# Tuning a nanobody against a bacterial PilT N-terminal protein

The starting design is a 113-residue nanobody that sits against a helical face of its target, a putative bacterial PilT N-terminal protein. Every structure and binding effect here is computed, not measured.

Target: MKVVIDTSALIAVVLGEEHRDRIIRQTEGADLIAPETLHWEVGNAFSAMFTRDRLGLDAAVEALRRYDEIPIQWVEVALDDALRVSDRHDLYAYDAYMLVAARRHQAPLLTLDEGLKEAARESDIDLLEV

Starting design: DVQLVESGGGLVQPGGSLRLSCAASESISNMIIMAWYRQGPGEQRELVAVITDFGLILYADSVKGRFTISRDNAKNMVYLLMSNLRPEDTAVYYCNRLTGSPWGQGTQVTVSS

In silico complex, binder last:
């Protein structure tokens, strides 16, 4: 079973946040997929946390280790497809990439972001609830 | 398993500089995280620096401002530029990923008068 994972859910797992155990249970045995933009968004999130001293060195290294251990299959999303979805649903391009990936691969979306959840429902994309 | 070969160590005076190199047997373009470690005599191996492919770089406090980690994905190389070296930097230096690769033989750095 393929599941599209977004930045919010991935960060919750690697930092050990309150939804971590449920996300792990719901993705057990799944093939995690994401557009390559996820990787850069995760990098931005880590950089912001470390720059603002919200995460100490040992915690940062552990989070990076956990991220590195998660097998994510990168999938391509055509820019024009993402832009059409972004315009149609008034979304930022990143969110549109997630929806295109989910639709193309017939995969549910796993996210903690309420705005992306709403966009997924409007687009008939299944959600993994957490 | 990826093989990692360290080189560039040597004997250097305090205040001196060295550049260590780490050659990988496979492409590092898909290796998100690369790191340098060191092990002094009778000590445990400790993390020195981490570099990610998304531009985040982390250093141990003991080397911050003196060491620079870099990577060249086209050449499958990771580097550690060490400046203003001190006797306490004397160690065998290893590169690795944060997860899963066998350790190489390392490269000896000795900082002595």
């Amino acid at each position: 079973m393929k599941v599209v994972i977004d930045t919010s859910a991935l960060i919750a797992v690697v930092l050990g946040e309150e939804h971590r155990d449920r996300i792990i249970r719901q993705t057990e045995g799944a093939d995690l997929i994401a557009p390559e933009t996820l990787h850069w968004e995760v990098g931005n999130a880590f950089s912001a946390m470390f720059t603002r001293d919200r995460l100490g060195l040992d915690a940062a290294v552990e989070a990076l280790r956990r991220y590195d251990e998660i097998p994510i299959q990168w999938v391509e999303v055509a820019l024009d497809d993402a832009l059409r979805v972004s315009d149609r649903h008034d979304l930022y391009a990143y969110d549109a990439y997630m929806l295109v990936a989910a639709r193309r691969h017939q995969a549910p979306l796993l996210t903690l972001d309420e705005g992306l959840k709403e966009a997924a429902r409007e687009s008939d994309i299944d959600l993994l609830e957490v | 398993d990826v093989q990692l070969v360290e080189s560039g160590g040597g004997l250097v005076q305090p205040g001196g500089s060295l550049r260590l190199s780490c050659a990988a047997s496979e492409s590092i373009s898909n290796m998100i995280i690369m790191a340098w470690y060191r092990q002094g005599p009778g000590e445990q191996r400790e993390l020195v620096a981490v570099i990610t492919d998304f531009g985040l770089i982390l250093y141990a406090d003991s080397v911050k401002g003196r060491f620079t980690i870099s990577r060249d994905n086209a050449k499958n190389m990771v580097y550690l530029l060490m400046s203003n070296l001190r006797p306490e930097d004397t160690a065998v230096y290893y590169c690795n990923r944060l997860t899963g690769s066998p350790w190489g033989q390392g490269t000896q750095v000795t900082v002595s008068s």

Numbering is sequential along each chain and follows no antibody scheme. The binder's CDR1 lies against target His39, Leu64, Tyr67 and Asp68. CDR2 reaches from target His39 and Trp40 across to Phe50 and Leu57, while CDR3 covers the target helix from Val61 to Glu69. The binder's framework Leu47 meets target Val61.

## D53R

Binder Asp53, in CDR2, rests against target His39 and hydrogen-bonds to it. What does D53R do to predicted binding?

Result: It weakens binding. Arg53 forms a salt bridge with target Glu36 but leaves His39, apparently a poor exchange.

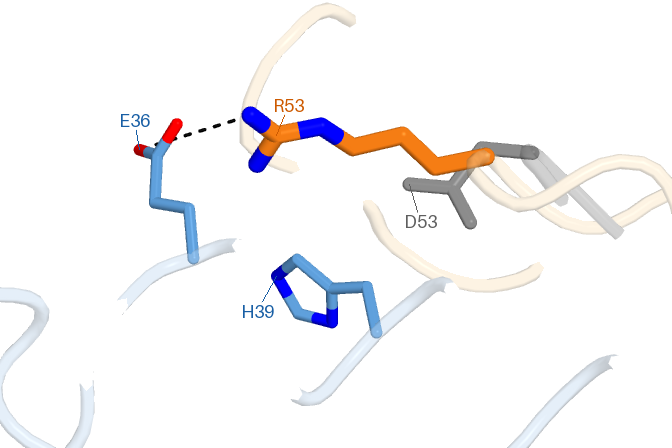
D53R near target Glu36 and His39, with the old side chain gray, the new one orange and target residues blue. Only one of the repeated predictions is pictured each time, with dashes for its possible hydrogen bonds; some don't hold up in repeat predictions, and the text doesn't count them.

## L56Y and L98D

Binder Leu56 (CDR2) touches target Phe50 and Leu64, and binder Leu98 (CDR3) touches target Val61, Leu64 and Arg65. With L56Y and L98D, is predicted binding stronger or weaker?

Result: Much weaker. The mutant cannot be placed reliably on the target. A charge on a hydrophobic patch may be responsible, but this pair does not separate the mutations.

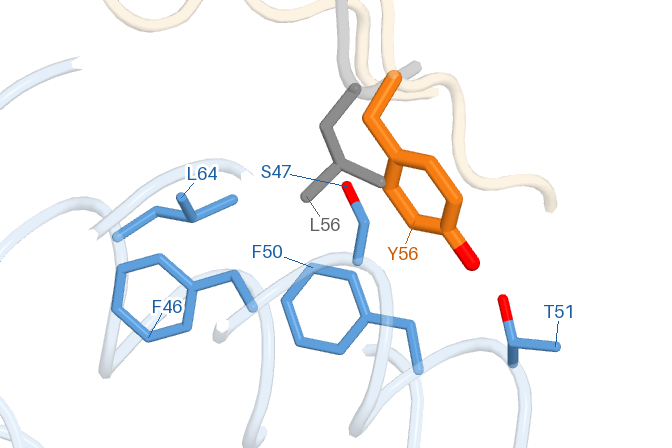
L56Y with target Phe46, Ser47, Phe50, Thr51 and Leu64.

## I33V

Binder Ile33, in CDR1, lies against target Leu64 and Asp68. Is the I33V mutant predicted to bind more tightly than the starting design?

Result: Yes, more tightly, and I33V is carried forward. Val33 only grazes target Leu64, while binder Phe54 gains contact with target Phe46. The smaller side chain may let neighboring loops settle better.

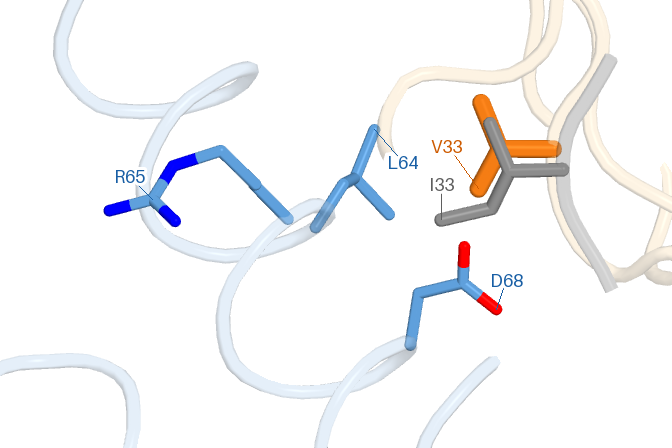
I33V with target Leu64, Arg65 and Asp68.

## I32R

Binder Ile32, in CDR1, now contacts target His39, Tyr67 and Asp68. What does I32R do to modelled binding?

Result: It weakens binding. Arg32 keeps those partners and adds hydrogen bonds to the target backbone at Tyr67 and Ile70, so the contacts do not explain the loss. Stripping water from its charge may cost more than the bonds repay.

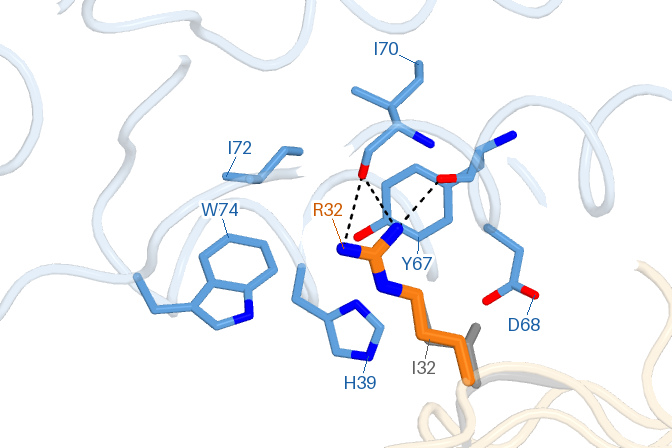
I32R with target His39, Tyr67, Asp68, Ile70, Ile72 and Trp74.

## I32F and L58R

Binder Ile32 meets target His39, Tyr67 and Asp68, while binder Leu58 (CDR2) leans on target Phe50 and Leu57. With I32F and L58R, is computed binding stronger or weaker?

Result: Much weaker. Phe32 adds target Leu64. Arg58 hydrogen-bonds to the target backbone at Phe50 and Leu55 but leaves Leu57. A charge may suit that hydrophobic spot poorly, though neither mutation is tested alone.

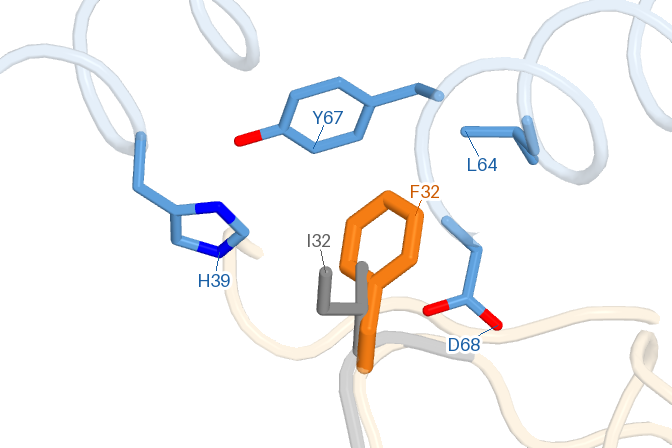
I32F with target His39, Leu64, Tyr67 and Asp68.

## I32W and L56I

Binder Ile32 touches target His39, Tyr67 and Asp68, and binder Leu56 touches target Phe50. Is the mutant with I32W and L56I expected to bind more tightly than the best design so far?

Result: Yes, more tightly, and both mutations are kept. Trp32 adds target Leu64 and a hydrogen bond to Asp68, while Ile56 spreads over target Phe46, Ser47 and Phe50. Fuller packing and the indole's hydrogen bond plausibly help, but the credit cannot be divided.

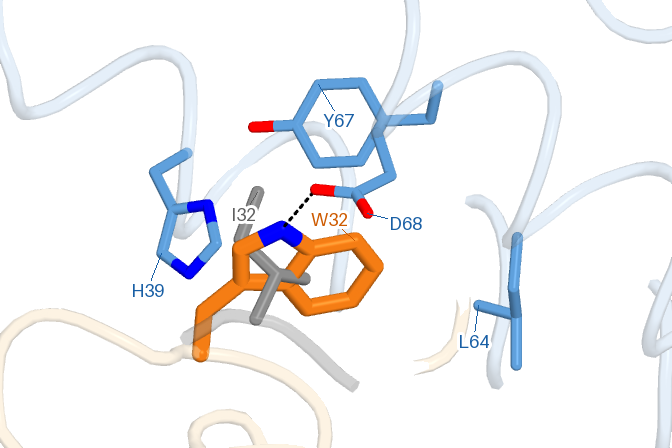
I32W with target His39, Leu64, Tyr67 and Asp68.

## V33R and T99Q

Binder Val33 now just brushes target Asp68. Binder Thr99 (CDR3) contacts target Arg65, Asp68 and Glu69, hydrogen-bonding to Asp68. What do V33R and T99Q do to predicted binding?

Result: They weaken it greatly. Arg33 meets target Leu64 and forms a salt bridge with Asp68, but Gln99 retains only a contact with Asp68. Binder Trp32 loses its hydrogen bond and some packing, suggesting that the longer side chains disturb this cluster.

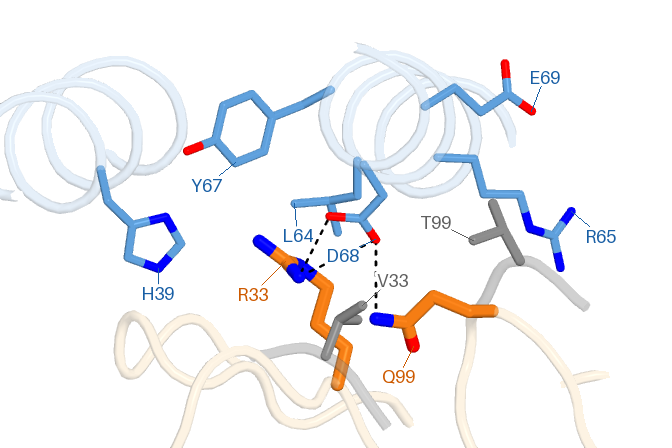
V33R and T99Q with target His39, Leu64, Arg65, Tyr67, Asp68 and Glu69.

## D53F and L98R

Binder Asp53 hydrogen-bonds to target His39, and binder Leu98 covers target Val61, Leu64 and Arg65. With D53F and L98R, is modelled binding stronger or weaker?

Result: Much weaker. No dependable bound arrangement emerges. Phenylalanine cannot supply the hydrogen bond, and arginine would bring positive charge near target Arg65, so either could contribute.

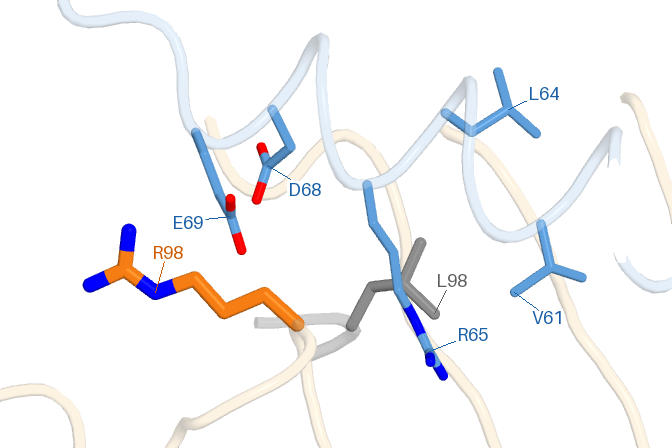
L98R with target Val61, Leu64, Arg65, Asp68 and Glu69.

## V50S

Binder Val50, in CDR2, makes only glancing contact with target Val61 and Leu64. Is the V50S mutant predicted to bind more tightly than the best design so far?

Result: No, far less tightly, and its position on the target is uncertain. Such light contacts do not explain so large a loss. Valine may support neighboring binder side chains in a way that small, polar serine cannot.

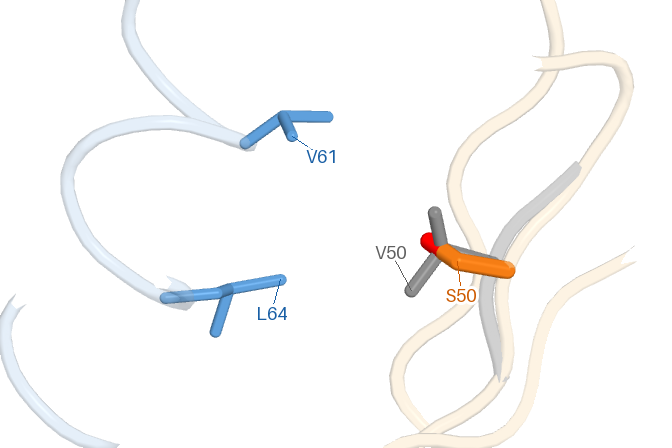
V50S laid onto the earlier design's pose, with target Val61 and Leu64.

## L98F

Binder Leu98 rests on target Val61, Leu64 and Arg65. What does L98F do to computed binding?

Result: Nothing notable; binding holds about steady, and Leu98 stays. Phe98 keeps those partners and adds target Asp68, while binder Thr99 trades some packing for a backbone hydrogen bond. The site seems to accept a larger hydrophobic side chain without rewarding it.

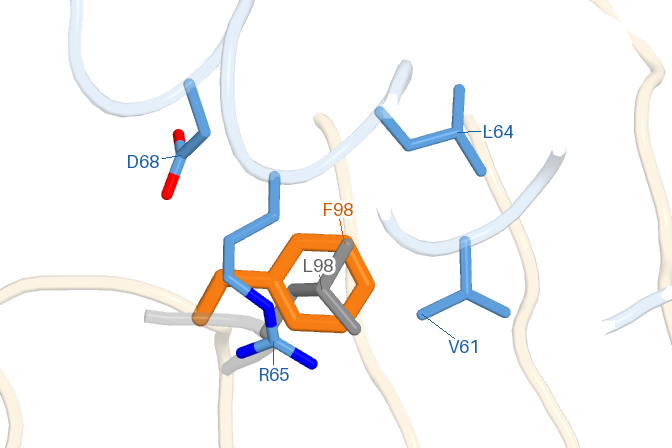
L98F with target Val61, Leu64, Arg65 and Asp68.

## F54L and Y59R

In CDR2, binder Phe54 nestles against target His39, Trp40, Gly43 and Leu64, while binder Tyr59 skims target Leu57. With F54L and Y59R, is predicted binding stronger or weaker?

Result: Much weaker. Leu54 keeps only His39, Arg59 still skims Leu57, and binder Trp32 loses its hydrogen bond. Losing the ring that covers target Gly43 is a plausible cause, but Y59R may contribute.

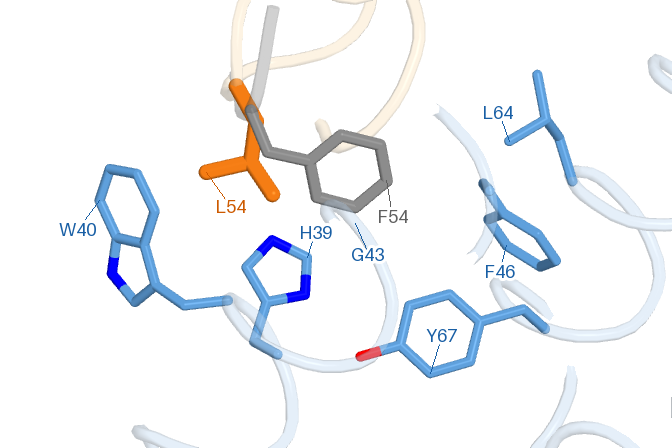
F54L with target His39, Trp40, Gly43, Phe46, Leu64 and Tyr67.

## W32L and I56L

Binder Trp32 touches target His39, Leu64, Tyr67 and Asp68, and binder Ile56 touches target Phe46, Ser47 and Phe50. Is the mutant with W32L and I56L expected to bind more tightly than the best design so far?

Result: No, less tightly. Leu32 retains only Tyr67 and Asp68, without the hydrogen bond, and Leu56 reaches only Phe50. Thinner packing at either or both positions probably accounts for the loss.

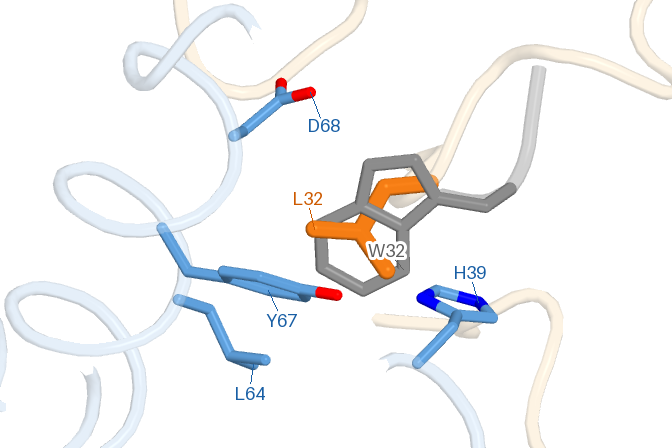
W32L with target His39, Leu64, Tyr67 and Asp68.

## V33R

Binder Val33 lies just within reach of target Asp68. What does V33R alone do to modelled binding?

Result: It weakens binding. Arg33 forms a salt bridge with Asp68, but binder Thr99 loses its packing there. Since valine also outperforms isoleucine, this position may have little room for bulk.

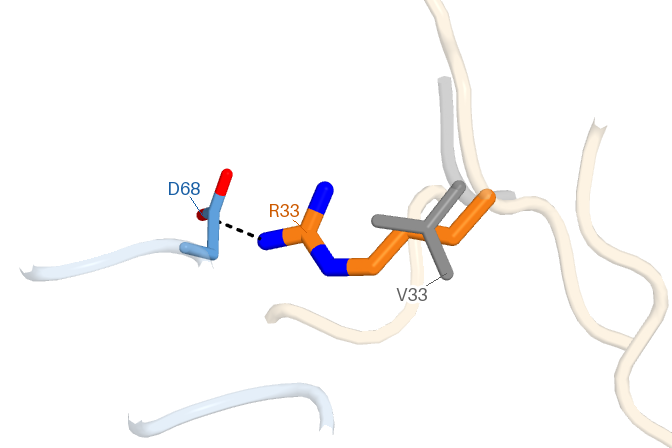
V33R with target Asp68.

## L58H

Binder Leu58 now sits against target Leu57 and Ala60. Is the L58H mutant's computed binding stronger or weaker?

Result: Much weaker. His58 contacts target Phe50 and Leu57 but leaves Ala60, and binder Leu98 loses target Val61. A flat, polar ring may fit this hydrophobic patch less well than leucine does.

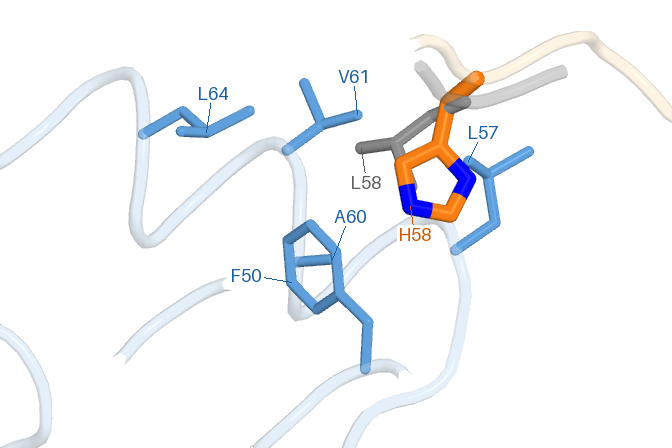
L58H with target Phe50, Leu57, Ala60, Val61 and Leu64.

## L58F

Binder Leu58 offers an aliphatic side chain to target Leu57 and Ala60. Is the L58F mutant predicted to bind more tightly than the best design so far?

Result: No, far less tightly. Phe58 adds target Phe50 and Leu64, while binder Thr99 loses target Arg65. These contacts do not readily explain the drop, but shape seems to matter here as well as hydrophobicity.

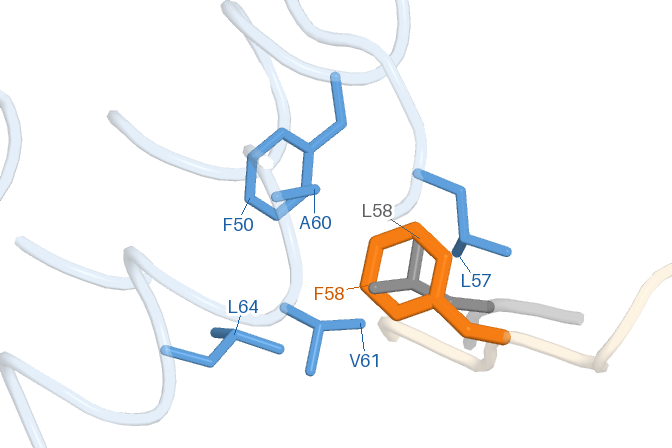
L58F with target Phe50, Leu57, Ala60, Val61 and Leu64.

## W32L and D53S

Binder Trp32 lies on target His39, Leu64 and Tyr67 and hydrogen-bonds to Asp68, while binder Asp53 hydrogen-bonds to target His39. What do W32L and D53S do to predicted binding?

Result: They weaken it greatly. Leu32 keeps only Tyr67 and Asp68, and Ser53 merely grazes target His39 and Trp40. The lost hydrogen bonds and packing probably matter, though each mutation's share is unknown.

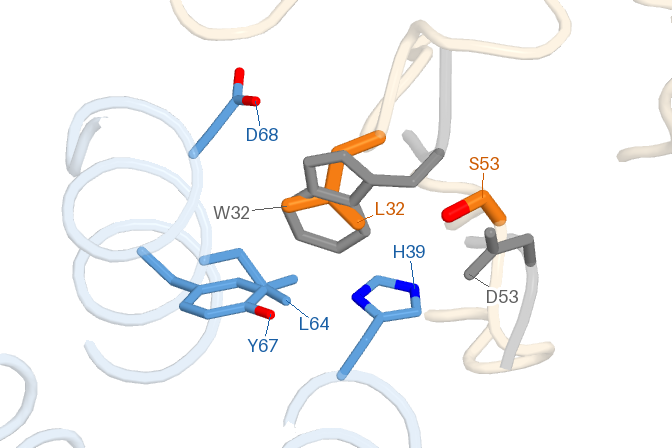
W32L and D53S with target His39, Leu64, Tyr67 and Asp68.

## D53F

Binder Asp53 holds its carboxylate against target His39. With D53F alone, is modelled binding stronger or weaker?

Result: Much weaker. Phe53 rests on target Trp40 instead, binder Trp32 and Phe54 both lose target Leu64, and binder Thr99 loses its hydrogen bond. The link to His39 may help align the wider interface.

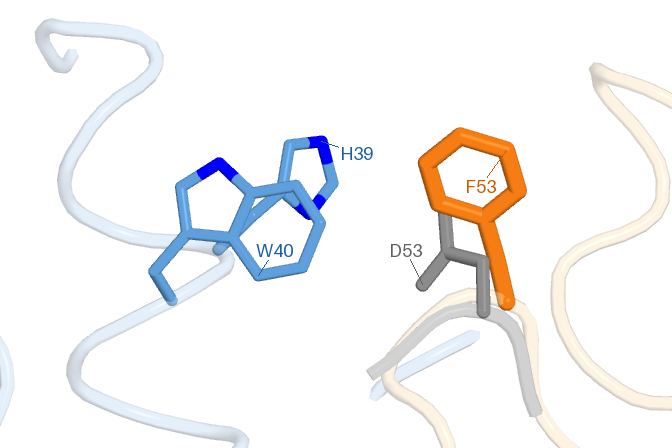
D53F with target His39 and Trp40.

## L98D

Binder Leu98 lies across target Val61, Leu64 and Arg65. Is the L98D mutant expected to bind more tightly than the best design so far?

Result: No, far less tightly, and it finds no convincing position on the target. Despite nearby Arg65, a short, charged side chain probably cannot replace leucine against Val61 and Leu64.

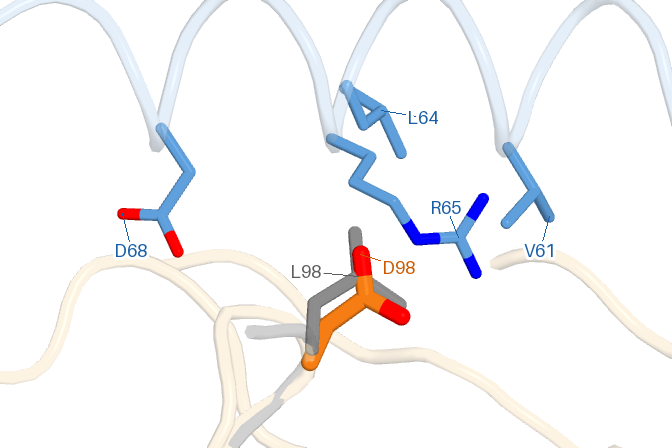
L98D laid onto the earlier design's pose, with target Val61, Leu64, Arg65 and Asp68.

## The best design overall

The best design carries I32W, I33V and L56I. It is predicted to bind more tightly than the starting design, and its interface is modelled with confidence.

Final design: DVQLVESGGGLVQPGGSLRLSCAASESISNMWVMAWYRQGPGEQRELVAVITDFGIILYADSVKGRFTISRDNAKNMVYLLMSNLRPEDTAVYYCNRLTGSPWGQGTQVTVSS

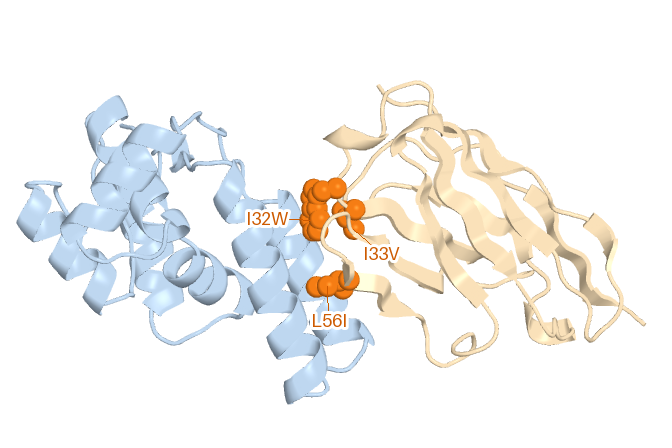
The final complex, with the target pale blue, the binder pale orange and side chains that differ from the start as orange spheres.

## What does this target want from a binder?

The predictions favor well-fitted hydrophobic packing around target Leu64, flanked by hydrogen bonds to target His39 and Asp68. On the binder, aromatic Phe54 covers target Trp40 and Gly43, Leu58 fits target Leu57 and Ala60, and leucine or phenylalanine at position 98 covers target Val61 and Leu64. Binder Asp53 supplies the bond to His39, while binder Trp32 and Thr99 supply those to Asp68. Trp32 and the branched Ile56 are favored as a pair, and valine is preferred at binder positions 33 and 50 despite its light contacts.

The predictions argue against replacing binder Asp53, and against rings at binder position 58, serine at 50 and aspartate at 98. They also disfavor arginine at 32, 33 and 53, where a new salt bridge or hydrogen bond still comes with weaker predicted binding.